The binder covers a mostly helical surface on a recombinase-like domain-containing protein from Alphaproteobacteria, where a hydrophobic patch lies beside a cluster of acidic side chains. The binder is a nanobody, and every structure and binding effect described here is computed rather than measured.

Target sequence: MTHPLAGIDYPRQCRDWEETPYTKALGDALESLFDRSVHDLDGIVAGLNEAGVTPPDGGRWTAETFQAEMARLGA

Starting nanobody: EVQLQESGGGLVQAGGSLRLSCAASGSLSNVLYVGWYRQAPGKQREVVAVIILKDRIRYVDSVKGRFTISRDNAKNTVYLQMNSLKPEDTAVYYCNVLRLDDDGAFEWGKGTLVTVSS

Folding the sequences together gives this model.
Amino acid sequence: MTHPLAGIDYPRQCRDWEETPYTKALGDALESLFDRSVHDLDGIVAGLNEAGVTPPDGGRWTAETFQAEMARLGA
Amino acid sequence: EVQLQESGGGLVQAGGSLRLSCAASGSLSNVLYVGWYRQAPGKQREVVAVIILKDRIRYVDSVKGRFTISRDNAKNTVYLQMNSLKPEDTAVYYCNVLRLDDDGAFEWGKGTLVTVSS
């Protein structure tokens, strides 16, 4: 992590977060759902399943598995 | 869990600016869907802006180009910079997360009132 200008705050620019094909697909789907006015948990879960964006273990999203995955990814 | 408290509202003339703050009691790094919402008198609460997966930002059409959501993890704070305010932006503003746990720990707070006079 590099700070090219001393004293400048880089809170988000300096993160080592690296998107995977999975997180890219998930993020793209979440943005698309937002743009289509799907803003609630149940709607997001249904939309992800409809789009074919699957959880890491395969199968289908539920409210519980989506919330757990968001917690895992944020850790 | 993360608890969120809003501040920064007030009375402002149309065309003016305000910056809302949302202080978190815990780390925001674990919050991957956070946003600002608002509720005008007699209307349903609506989403205004969200941050998804740390760095993906979306706005509803009515505020695009005027509002900016941001997050400072070092300060555990989410901001909403509101420029070019209009009377129709008058509402109580709330920050909240897409419910990241099933126990309901992220209850809606009291919000912060923004009043935009014509």

Numbering is sequential along each chain and follows no antibody scheme. All three binding loops, CDR1 to CDR3, reach the hydrophobic patch, while CDR2 also meets the acidic cluster. Each step modifies the parent, meaning the best design so far, and its substitutions are carried forward only where stated.

## Step 1: Ser29→Ile/Asp101→Gly

Ser29 in CDR1 grazes target Arg15 and Gly74, and Asp101 in CDR3 grazes target Gln67. The pair is predicted to be tolerated, with no clear gain, so the parent stays. Ile29 still brushes target Gly74, and Gly101 has no lasting contact. Both positions seem peripheral.

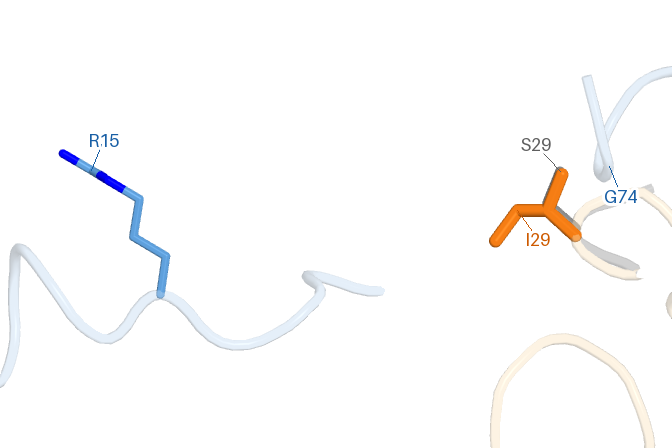
Ser29→Ile near target Arg15 and Gly74, with the old side chain gray, the new one orange and target residues blue. Throughout, dashed lines are the polar contacts of just the one model drawn; the discussion ignores those that don't recur across predictions.

## Step 2: Tyr33→Leu/Asp102→His

Tyr33 in CDR1 rests against target Ile44, and Asp102 in CDR3 skims target Gln67. Predicted affinity falls sharply. The nanobody shifts, and Leu33 meets target Phe34, which binder Val47 and Val50 leave. Leucine may be too short to fill the tyrosine's place, though His102 could also contribute.

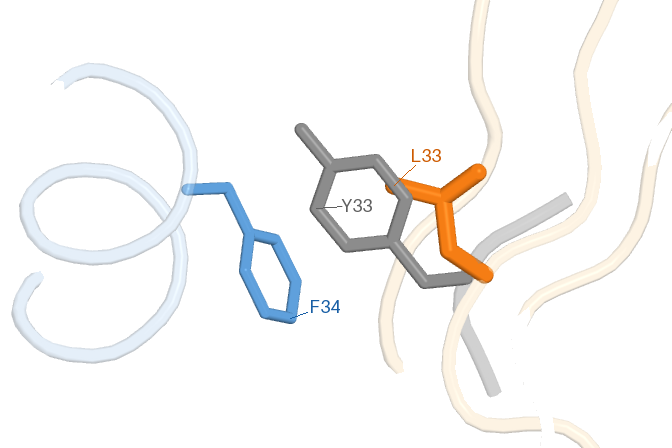
Tyr33→Leu near target Phe34, with the old binder laid onto the new pose.

## Step 3: Tyr33→Val/Lys54→Glu/Tyr59→His

Tyr33 contacts target Ile44. In CDR2, Lys54 lies against target Arg12 and Trp17, near Arg15, and Tyr59 grazes target Phe34. The calculation strongly disfavors the variant and finds no reliable pose. Glutamate might suit the nearby arginines, but lost packing could outweigh that.

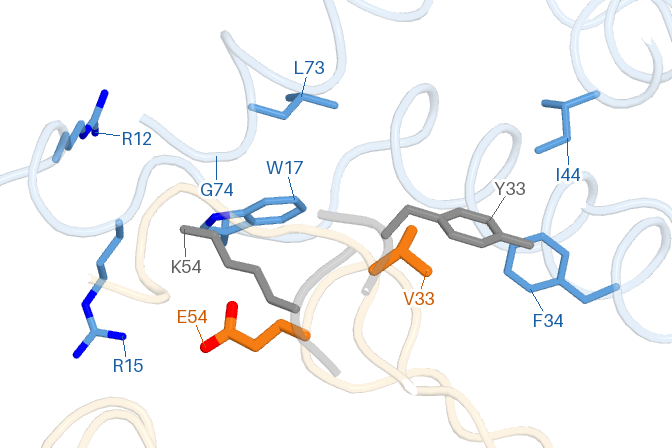
Lys54→Glu/Tyr33→Val with target Arg12, Arg15, Trp17 and Ile44.

## Step 4: Arg58→Tyr/Tyr59→Arg/Leu100→Glu

Arg58 in CDR2 lies across target Glu31 and Phe34 and forms a salt bridge with Asp35. Tyr59 brushes target Phe34, and Leu100 in CDR3 contacts target Met70. By the model, this variant is far less likely to bind. Its placement is uncertain, but tyrosine cannot keep the salt bridge, and glutamate probably suits a nonpolar neighbor poorly.

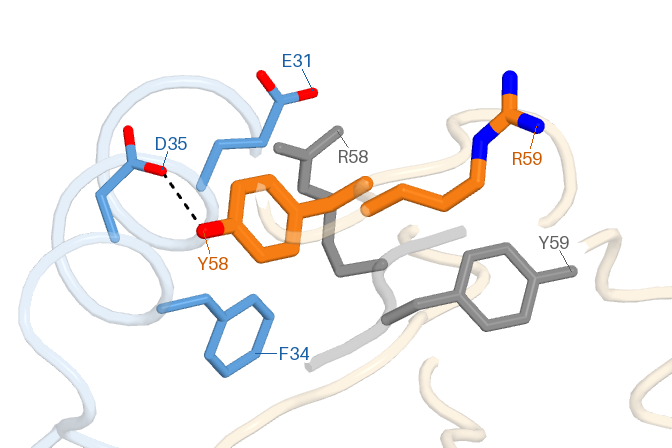
Arg58→Tyr/Tyr59→Arg with target Glu31, Phe34 and Asp35.

## Step 5: Tyr33→Ser/Lys54→Arg/Asp102→Pro

Tyr33 meets target Ile44, Lys54 meets target Arg12 and Trp17, and Asp102 just reaches target Gln67. The combination is predicted to be severely damaging. No dependable pose emerges. Removing the aromatic ring with nothing to fill its space is one plausible cause.

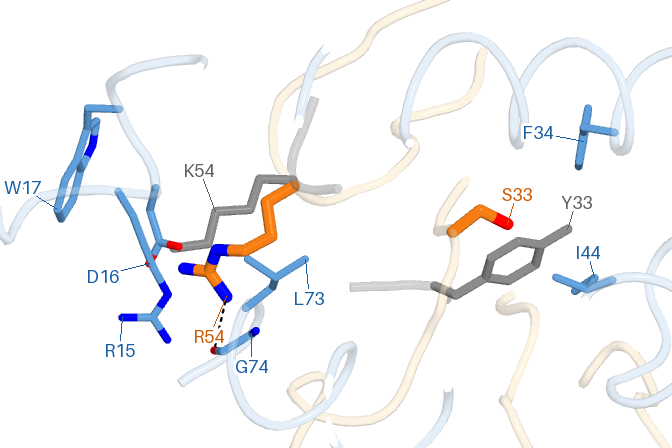
Lys54→Arg/Tyr33→Ser with target Arg15, Trp17, Phe34 and Ile44.

## Step 6: Ser29→Phe/Ala105→Gln

Ser29 lightly touches target Arg15 and Gly74, while Ala105 in CDR3 has no stable contact. Predicted affinity rises, and this design becomes the parent. Neither new residue holds the target, so direct contacts do not explain the gain. The pose shifts, however: binder Leu53 trades target Leu30 for Trp17 and Gly27, and binder Leu100 reaches target Leu41.

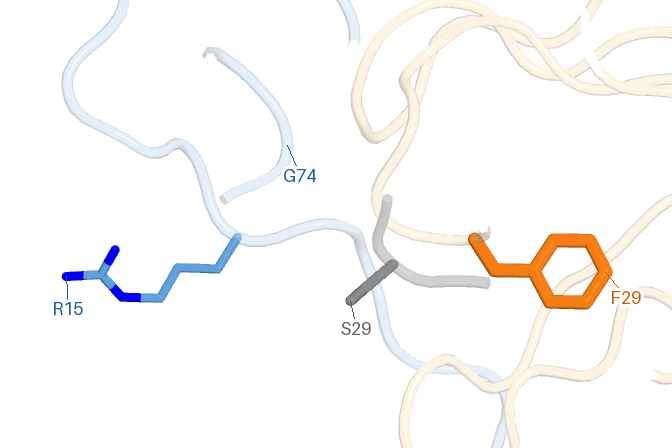
Ser29→Phe near target Arg15 and Gly74.

## Step 7: Leu53→Glu/Asp55→Asn/Tyr59→Trp

Within CDR2, Leu53 sits against target Trp17, Gly27 and Met70, Asp55 has no regular partner, and Tyr59 skims target Phe34. The substitutions are predicted to weaken binding greatly. The model cannot place the variant reliably, perhaps because burying a carboxylate at position 53 is costly.

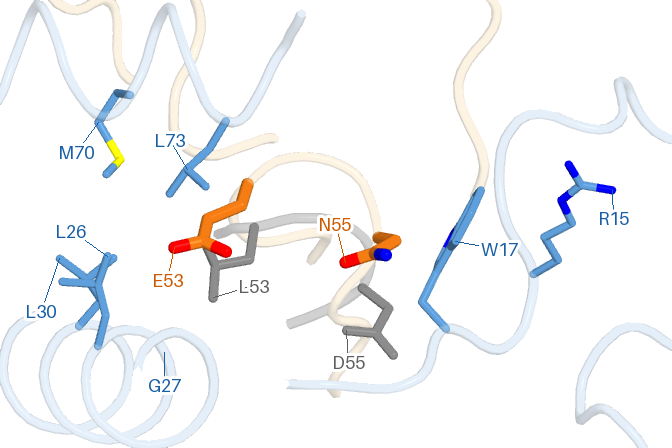
Leu53→Glu/Asp55→Asn with target Trp17, Gly27 and Met70.

## Step 8: Asn30→Leu/Tyr33→Leu

Asn30 in CDR1 touches target Gly74, and Tyr33 now contacts target Leu30 and Ile44. The pair is heavily disfavored by the calculation. Binder Leu30 keeps the contact with target Gly74, whereas Leu33 exchanges the tyrosine's partners for target Phe66. As in step 2, suspicion falls on position 33.

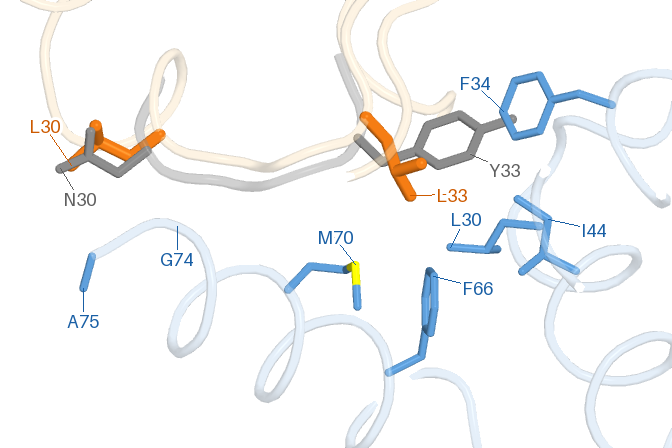
Asn30→Leu/Tyr33→Leu with target Leu30, Ile44, Phe66 and Gly74.

## Step 9: Leu53→Pro/Leu100→Gln/Phe106→Val

Leu53 contacts target Trp17, Gly27 and Met70, while Leu100 and Phe106 in CDR3 share target Leu41. Predicted affinity falls steeply, and the pose is unresolved. Proline may distort CDR2, and the other substitutions probably strip nonpolar cover from target Leu41.

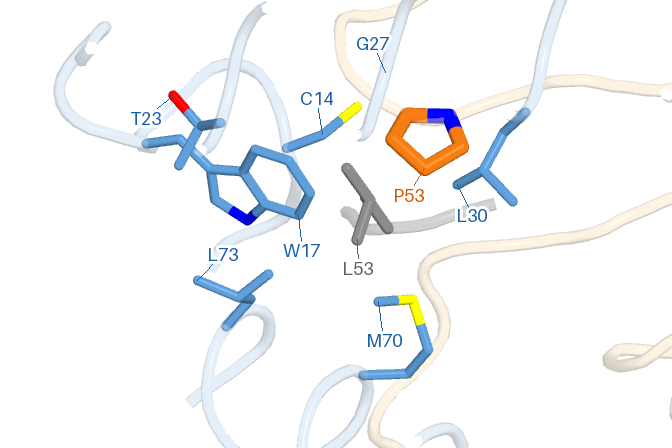
Leu53→Pro with target Trp17, Gly27, Leu30 and Met70.

## Step 10: Ile52→Pro/Arg99→Lys

Ile52 in CDR2 leans on target Leu30 and Glu31, and Arg99 in CDR3 grazes target Gln67. The model finds the variant much less likely to bind and offers no trustworthy pose. Lysine preserves the charge, so the likelier cause is proline, which restricts the backbone and removes its hydrogen-bond donor.

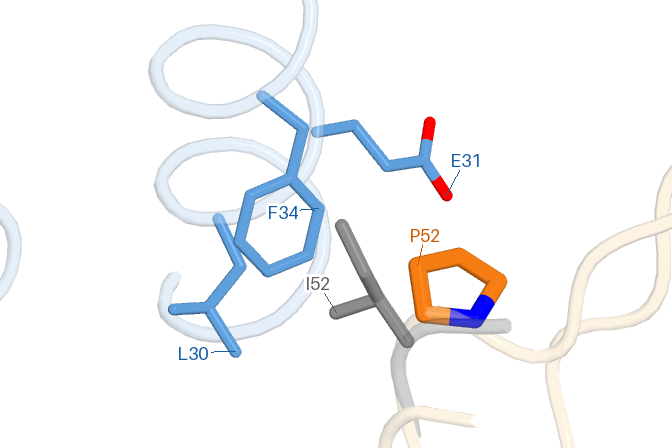
Ile52→Pro with target Leu30, Glu31 and Phe34.

## Step 11: Val31→Thr/Tyr33→Ser

Val31 in CDR1 contacts target Ala71, and Tyr33 covers target Leu30 and Ile44. The pair is predicted to be highly damaging. In a shifted pose, Thr31 loses contact, Ser33 meets target Phe34, and binder Leu32 leaves target Leu73 and Gly74. Serine by itself presumably cannot cover the hydrophobic patch.

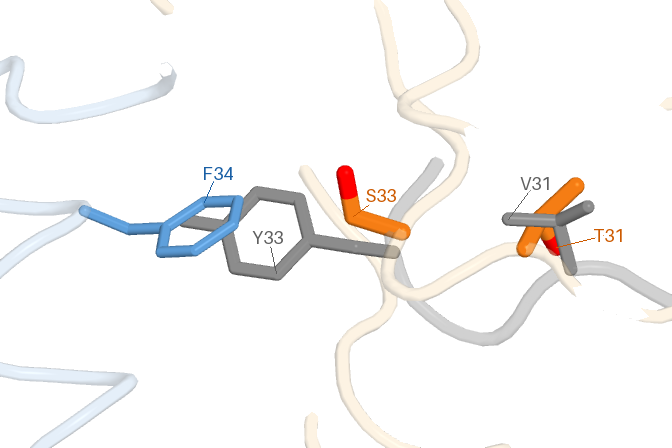
Tyr33→Ser/Val31→Thr with target Phe34, the old binder laid onto the new pose.

## Step 12: Leu32→Met/Arg99→Asn

Leu32 in CDR1 rests on target Leu73 and Gly74, and Arg99 brushes target Gln67. Binding is predicted to weaken markedly. Met32 moves to target Leu30 and Met70, Asn99 finds no partner, and binder Arg58 loses its salt bridge to target Asp35. The longer methionine may draw the nanobody into a poorer position.

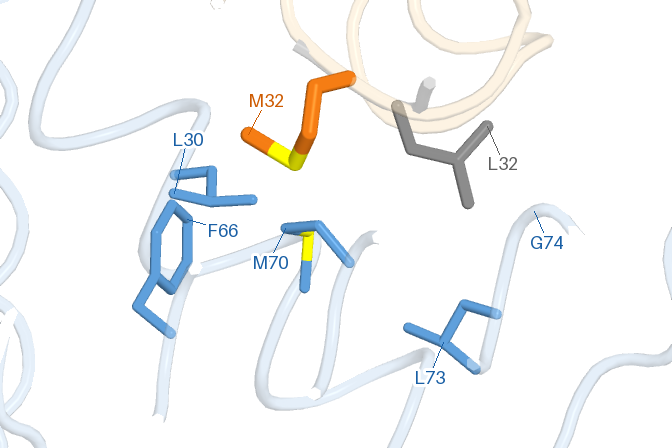
Leu32→Met with target Leu30, Met70, Leu73 and Gly74.

## Step 13: Asn30→Arg/Ile52→Val/Asp55→Thr

Asn30 touches target Gly74, Ile52 contacts target Leu30 and Glu31, and Asp55 makes no lasting contact. The calculation strongly disfavors this set, leaving its orientation unsettled. Either arginine's bulk or valine's shorter reach could be responsible.

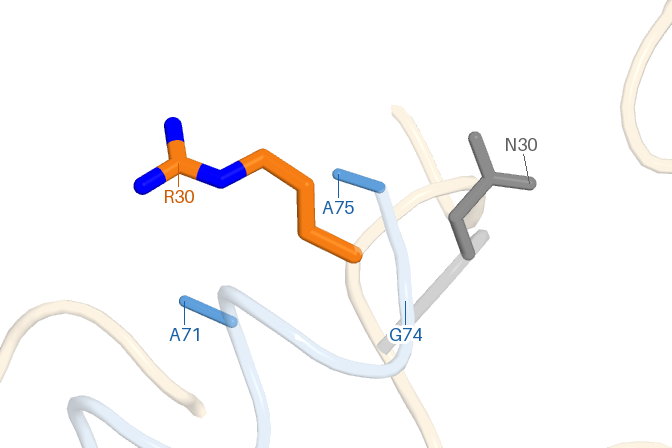
Asn30→Arg near target Ala71, Gly74 and Ala75.

## Step 14: Tyr33→Ser/Arg99→Trp/Asp102→Pro

Tyr33 covers target Leu30 and Ile44, Arg99 skims target Gln67, and Asp102 has no stable contact. The substitutions are predicted to be advantageous, and all three enter the parent. The pose shifts, and Trp99 nestles against target Leu30, Ile44, Phe66 and Met70, with a backbone hydrogen bond to Gln67. Ser33 and Pro102 have no consistent partners.

Tryptophan appears to take over the tyrosine's role from another loop. That would explain why Ser33 is acceptable here, whereas steps 5 and 11 supply no replacement ring. Serine may even make room for it, although no variant separates these effects.

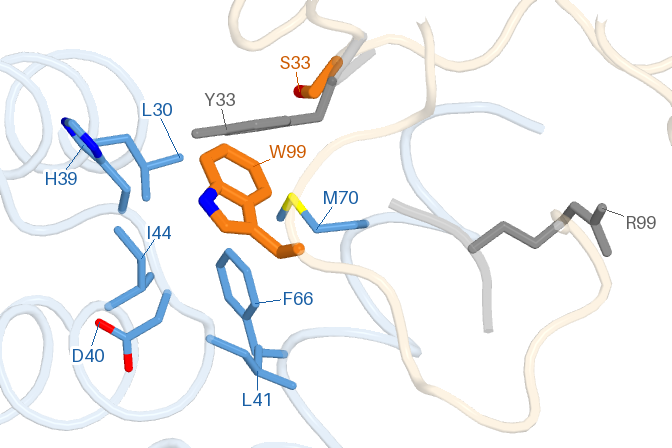
Arg99→Trp/Tyr33→Ser with target Leu30, Ile44, Phe66 and Met70, the old binder laid onto the new pose.

## Step 15: Val50→Leu/Arg58→Gln

Val50 and Arg58 in CDR2 both contact target Phe34, and the arginine also touches target Glu31 and pairs with Asp35. Predicted affinity falls a long way. Leu50 still meets target Phe34, but the pose shifts and Gln58 only hydrogen-bonds to the backbone of target Glu31. The lost salt bridge probably matters, and leucine may add crowding.

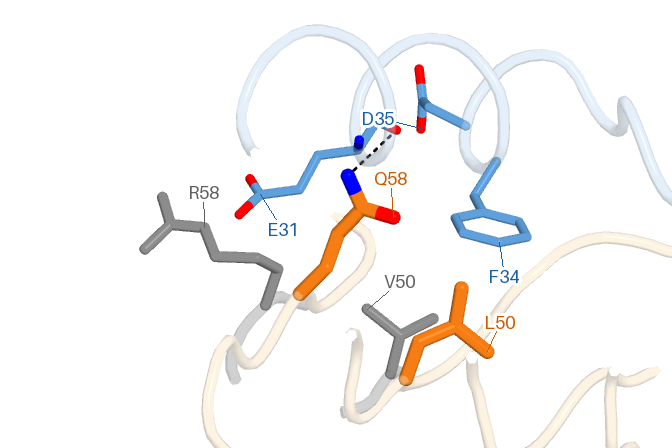
Arg58→Gln/Val50→Leu with target Glu31, Phe34 and Asp35, the old binder laid onto the new pose.

## Step 16: Arg56→Asn/Leu100→Thr

Arg56 in CDR2 forms salt bridges with target Glu19, Asp28 and Glu31, while Leu100 now only grazes target Leu41 and Gln67. The variant is far less likely to bind, by the model, and has no well-defined pose. A short, neutral asparagine presumably cannot satisfy the acidic cluster.

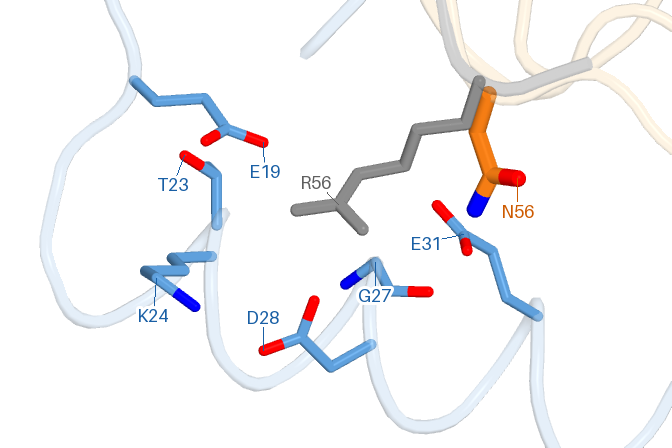
Arg56→Asn with target Glu19, Asp28 and Glu31, the variant laid onto the parent's pose.

## Step 17: Val31→Thr/Gly104→Lys

Neither Val31 nor CDR3's Gly104 steadily touches the target in this parent. The pair is predicted to weaken binding greatly. The new residues also lack contacts, but CDR2 loses its hold on target Trp17, Lys24 and Leu26. The cause is unclear, though altered loop shape is possible.

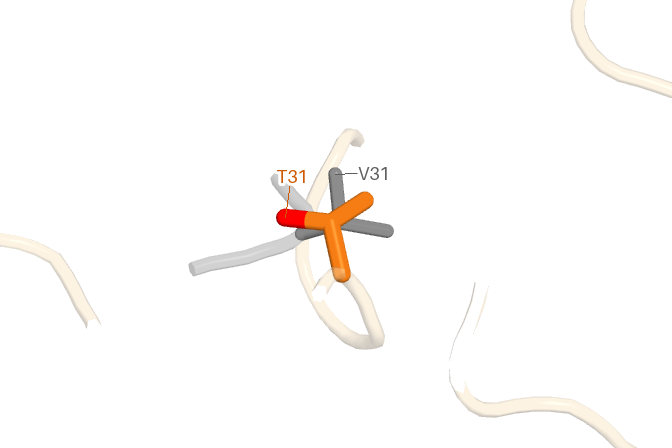
Val31→Thr, with the old binder laid onto the new pose and no target residue close enough to draw.

## What the predictions favor

The best design comes from step 14 and carries Ser29→Phe/Tyr33→Ser/Arg99→Trp/Asp102→Pro/Ala105→Gln. The calculation strongly favors it over the start and models its interface with confidence.

Final nanobody: EVQLQESGGGLVQAGGSLRLSCAASGSLFNVLSVGWYRQAPGKQREVVAVIILKDRIRYVDSVKGRFTISRDNAKNTVYLQMNSLKPEDTAVYYCNVLWLDPDGQFEWGKGTLVTVSS

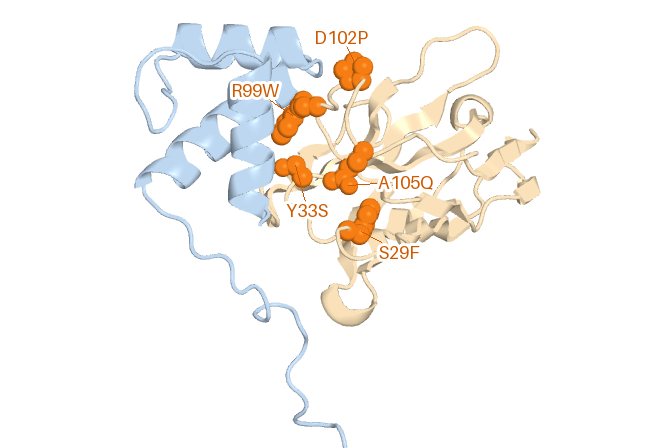
The final complex, with the target pale blue, the binder pale orange and substituted side chains as orange spheres.

Because substitutions come in groups, individual roles remain inferences. The predictions favor a large aromatic side chain over target Leu30 and Ile44, best supplied by Trp99 alongside a small residue at 33. Around it, they favor aliphatic side chains at binder positions 32, 52 and 53, with Val47 and Val50 against target Phe34. The acidic edge suits Arg56, facing target Glu19, Asp28 and Glu31, and Arg58, facing target Asp35.

They argue against leaving the hydrophobic patch without a ring, neutralizing either arginine, placing charge at binder position 53, or putting proline at 52 or 53.